# Changing an antibody Fv against S-adenosylmethionine decarboxylase

Target sequence: MKNIAPEIFRQRLMVEGFYTITVTREKLDTYLRELAQHLELKIYGDPIIFSPASGMGKEENQGFDAFVPLIDSGISAYVWSAHKFFSIVIYTCKGFDEGKAIAYTKDFFKTTVDVEMMSF

Starting Fv, numbered sequentially along each chain: VH: EVQLVESGGGLVQPGRSLRLSCAASGFTVGDNKMHWVRQAPGKGLEWVSGISIIGSRIDYADSVKGRFTISRDNAKNSLYLQMNSLRAEDTALYYCAKDAGYDSETGELRSYWGQGTLVTVSS VL: DIQMTQSPSSLSASVGDRVTITCRASQSVGNDLNWFQHKPGKAPKLLIYGASNLASGVPSRFSGSGSGTDFTLTISSLQPEDFATYYCQQDADVTIWTFGQGTKLEIK

All structures here were modeled, so every effect on binding is a prediction rather than a measurement.

## Step 1: glycine in place of heavy-chain Ile54, aspartate in place of light-chain Gly30

Predicted binding was much weaker, and the starting design remained the parent. Ile54, in CDR-H2, had rested against target Gln37, while Gly30, in CDR-L1, had grazed target Thr22. The variant could not be placed reliably on the target, and the two changes could not be judged separately.

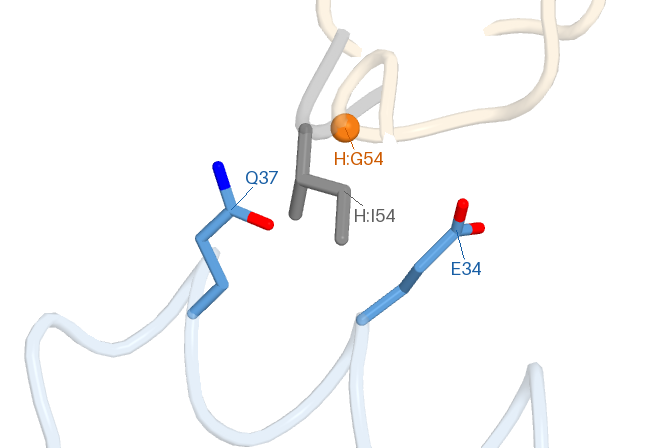
Glycine in place of heavy-chain Ile54 near target Glu34 and Gln37, with old side chains gray, new ones orange and target residues blue. Throughout, dashed lines are the polar contacts of just the one model drawn; some don't hold up in repeat predictions, and the text doesn't count them.

## Step 2: glutamate in place of heavy-chain Gly101

This brought a large predicted loss and was dropped. Gly101, in CDR-H3, had lain just within reach of target Asp107. No dependable complex emerged, but glutamate may have crowded the loop or repelled that acidic neighbor.

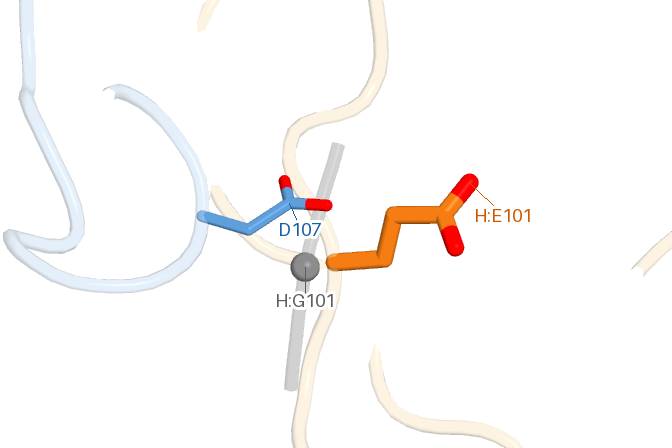
Glutamate in place of heavy-chain Gly101, beside target Asp107.

## Step 3: histidine in place of light-chain Asp91

The variant was inferior by the score, so the parent stayed. In CDR-L3, Asp91 had brushed target Lys27, and histidine only skimmed Lys27 and Ile21. Other contacts shifted, with heavy-chain Arg57 losing its salt bridge to target Glu26. An acid may have better suited the nearby lysine.

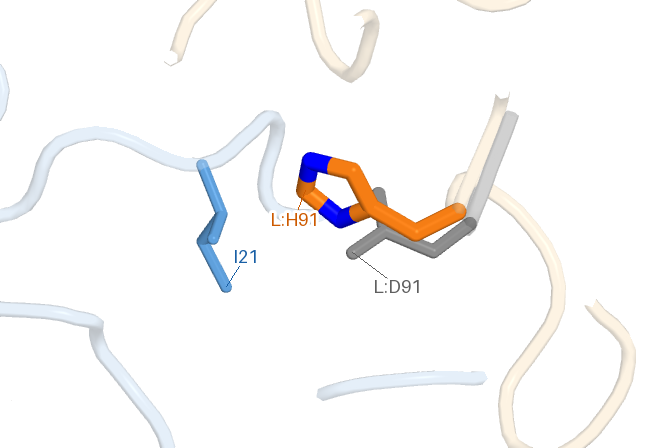
Histidine in place of light-chain Asp91, beside target Ile21.

## Step 4: isoleucines in place of heavy-chain Lys33 and Thr106

The pair was predicted to weaken binding and was discarded. Lys33, in CDR-H1, had lightly touched target Glu34, Thr106 had no lasting contact, and neither isoleucine found a partner. Despite some gains elsewhere, heavy-chain Tyr102 lost hydrogen bonds to target Asp107 and Thr111, which may have contributed.

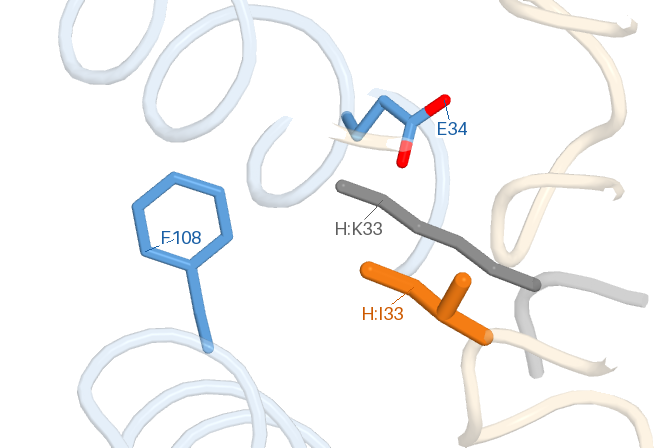
Isoleucine in place of heavy-chain Lys33, with target Glu34 and Phe108.

## Step 5: glycine in place of heavy-chain Asp31

Predicted binding was weaker, leaving the parent unchanged. Asp31, in CDR-H1, had packed against target His38, whereas glycine scarcely reached His38 and Asp107. New polar contacts elsewhere apparently did not make up for the missing side chain.

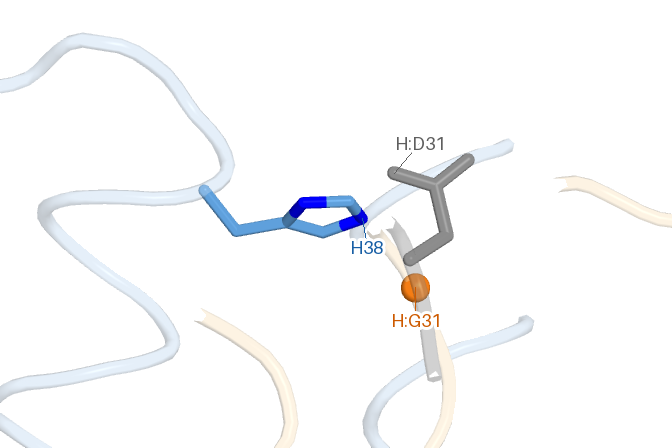
Glycine in place of heavy-chain Asp31, beside target His38.

## Step 6: serine in place of light-chain Val29, glycine in place of light-chain Asn53

The result was a predicted loss, and neither change was kept. Serine grazed target Thr22 as valine had, but glycine gave up the CDR-L2 packing against target Thr20. Heavy-chain Tyr102 again lost its bonds to Asp107 and Thr111. Either change could have been responsible.

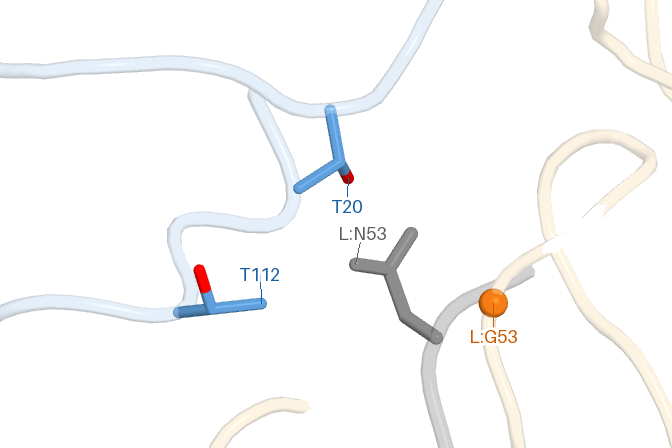
Glycine in place of light-chain Asn53, with target Thr20 and Thr112.

## Step 7: lysine in place of heavy-chain Arg57, leucine in place of heavy-chain Ala100

This variant was superior by the score and became the parent. Ala100, in CDR-H3, had hardly reached target Asp107 and Lys110. Leucine packed against Lys110, whose long aliphatic stem can accommodate a nonpolar neighbor. Lys57, in CDR-H2, gave up arginine's salt bridge to target Glu26 and only skimmed Glu26 and Thr30.

Hydrogen bonds also appeared from heavy-chain Ser56 to target Glu34 and from the light-chain Ala92 backbone to target Lys27. These and the new packing may have outweighed the lost bridge, though neither change was tested alone.

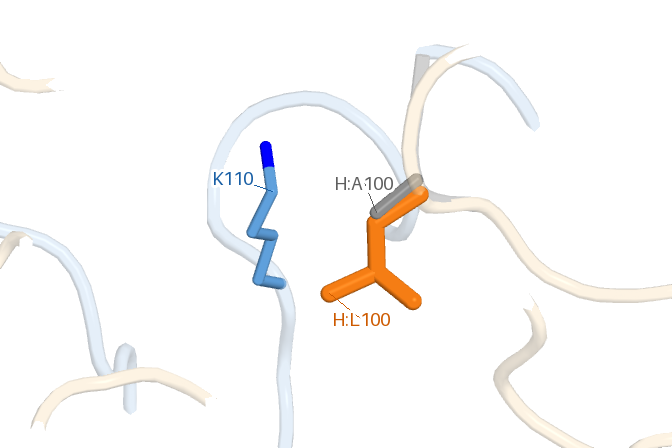
Leucine in place of heavy-chain Ala100, beside target Lys110.

## Step 8: asparagine in place of heavy-chain Ser52, serine in place of heavy-chain Tyr102

Predicted binding was about the same, and the parent was retained. Asparagine preserved Ser52's hydrogen bond to target Glu34. Tyr102 had packed on target Lys106 and bonded to Asp107 and Thr111, while serine kept only the bond to the Thr111 backbone. New contacts, including heavy-chain Leu109 against target Thr112, may have compensated.

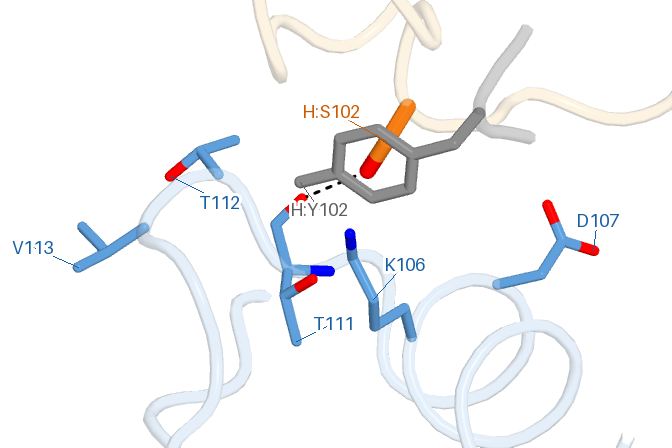
Serine in place of heavy-chain Tyr102, with target Lys106, Asp107, Thr111, Thr112 and Val113.

## Step 9: leucine in place of light-chain Gly30

Leucine was predicted to weaken binding greatly and was set aside. It packed against target Thr22, which glycine had only grazed, but light-chain Asn31 lost its backbone bond to Thr22 and Asp32 lost its packing on target Ile21. Together with step 1, this suggested that CDR-L1 tolerated a side chain poorly here.

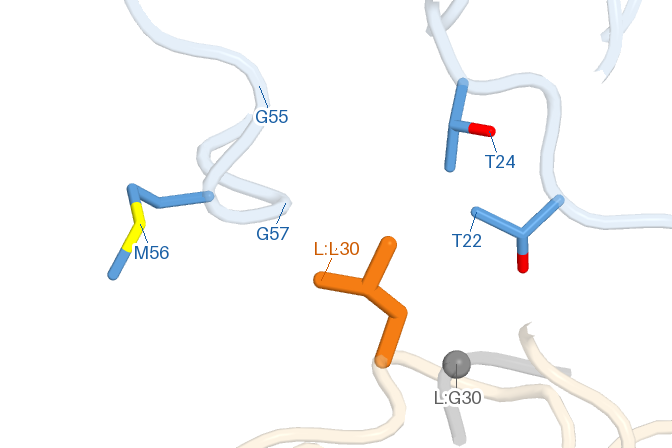
Leucine in place of light-chain Gly30, with target Thr22, Thr24, Gly55, Met56 and Gly57.

## Step 10: tryptophan in place of light-chain Asp32, leucine in place of light-chain Gly50

The variant was far inferior by the score and was not pursued. Asp32 had packed on target Ile21 and Thr22, bonded to the Thr22 backbone and formed a salt bridge with Lys27. Gly50, in CDR-L2, had brushed target Thr20. Lost charge or added bulk could explain the outcome, but the modeled complex was too uncertain to tell.

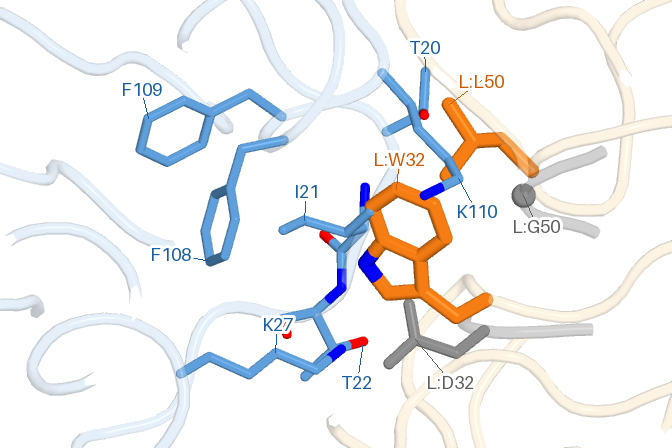
Tryptophan in place of light-chain Asp32 and leucine in place of Gly50, overlaid on the parent's pose with target Thr20, Ile21, Thr22, Lys27, Phe108, Phe109 and Lys110.

## Step 11: valine in place of light-chain Ala92

A predicted loss followed, so alanine stayed. Both residues made the same CDR-L3 backbone hydrogen bond to target Lys27, and the contacts did not explain the difference.

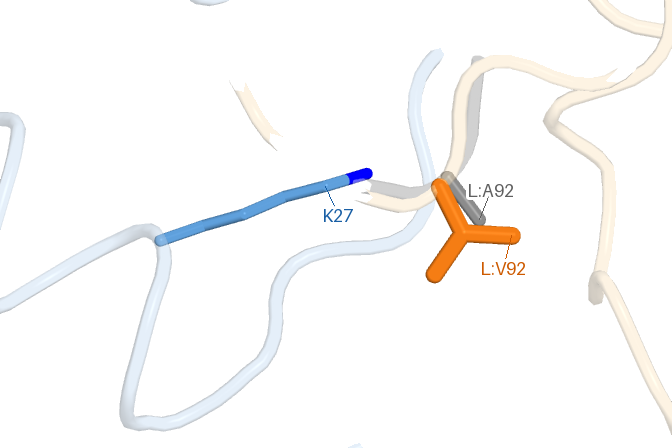
Valine in place of light-chain Ala92, beside target Lys27.

## Step 12: arginine in place of light-chain Asp93

The two designs were roughly level by the score, and the parent stood. Arginine turned a like-charge encounter with target Glu26 into a salt bridge. However, neighboring Ala92 lost its bond to target Lys27, perhaps canceling the benefit.

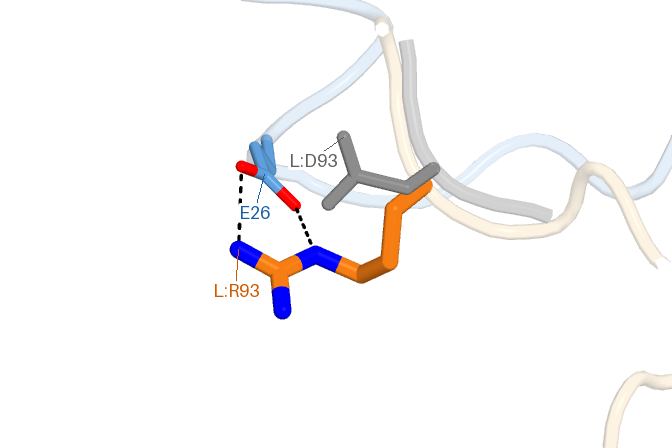
Arginine in place of light-chain Asp93, beside target Glu26.

## Step 13: glycine in place of heavy-chain Asp99, leucine in place of light-chain Asp91

Predicted binding was far weaker, and both changes were dropped. Both aspartates had lightly touched target Lys110, and Asp91 also reached Lys27. The variant had no trustworthy binding position. As in step 3, removing negative charge near these lysines may have been costly.

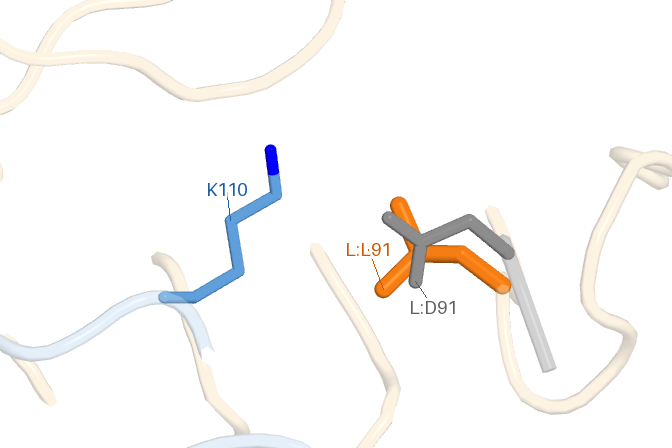
Leucine in place of light-chain Asp91, with target Lys110.

## Step 14: valine in place of heavy-chain Ile54

This gave a predicted gain and became the parent. Isoleucine had packed against target Glu34 and Gln37, while valine packed against Gln37 and His38. The gain came even though heavy-chain Lys33 now lay near the like charge of target Lys110. Valine, one carbon smaller, may have fitted this helix better while keeping the packing surface that glycine lacked in step 1.

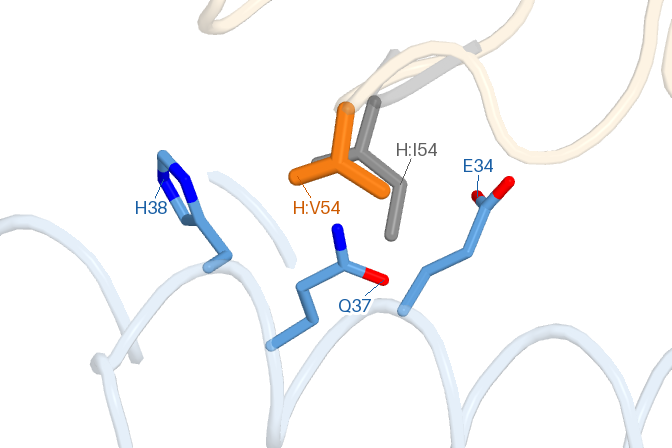
Valine in place of heavy-chain Ile54, with target Glu34, Gln37 and His38.

## The final design and what the target wants

The best design came from step 14 and carried heavy-chain Val54, Lys57 and Leu100. Its modeled interface was confident, and its predicted binding was much stronger than at the start.

Final Fv: VH: EVQLVESGGGLVQPGRSLRLSCAASGFTVGDNKMHWVRQAPGKGLEWVSGISIVGSKIDYADSVKGRFTISRDNAKNSLYLQMNSLRAEDTALYYCAKDLGYDSETGELRSYWGQGTLVTVSS VL: DIQMTQSPSSLSASVGDRVTITCRASQSVGNDLNWFQHKPGKAPKLLIYGASNLASGVPSRFSGSGSGTDFTLTISSLQPEDFATYYCQQDADVTIWTFGQGTKLEIK

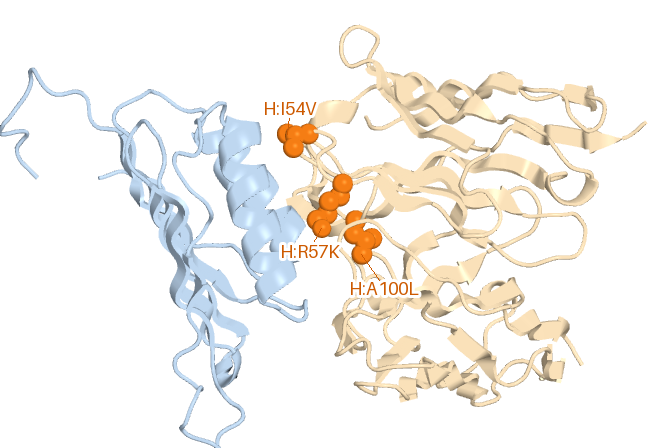
The whole final complex, with the target pale blue, the binder pale orange and side chains differing from the start as orange spheres.

On the heavy chain, the predictions favored branched nonpolar residues at 53 and 54 against the target helix bearing Glu34, Gln37 and His38. Small polar residues at 52 and 56 bonded to Glu34, and Asp31 packed on His38. Leu100, introduced with Lys57, covered target Lys110. Tyr102 engaged Lys106, Asp107 and Thr111, although serine was tolerated there alongside Asn52.

On the light chain, they favored polar Asn31 and acidic Asp32 against the target's Thr20–Thr22 loop, with Asp32 and Asp91 near Lys27. Tyr49 packed on target Thr20 and Thr112, and Val94 on Thr30.

The predictions argued against enlarging light-chain Gly30 or Ala92, putting glutamate at heavy-chain 101, trimming heavy-chain Asp31 to glycine, or removing acids near the target's lysines. A new contact was no guarantee of a predicted gain when neighboring contacts were lost.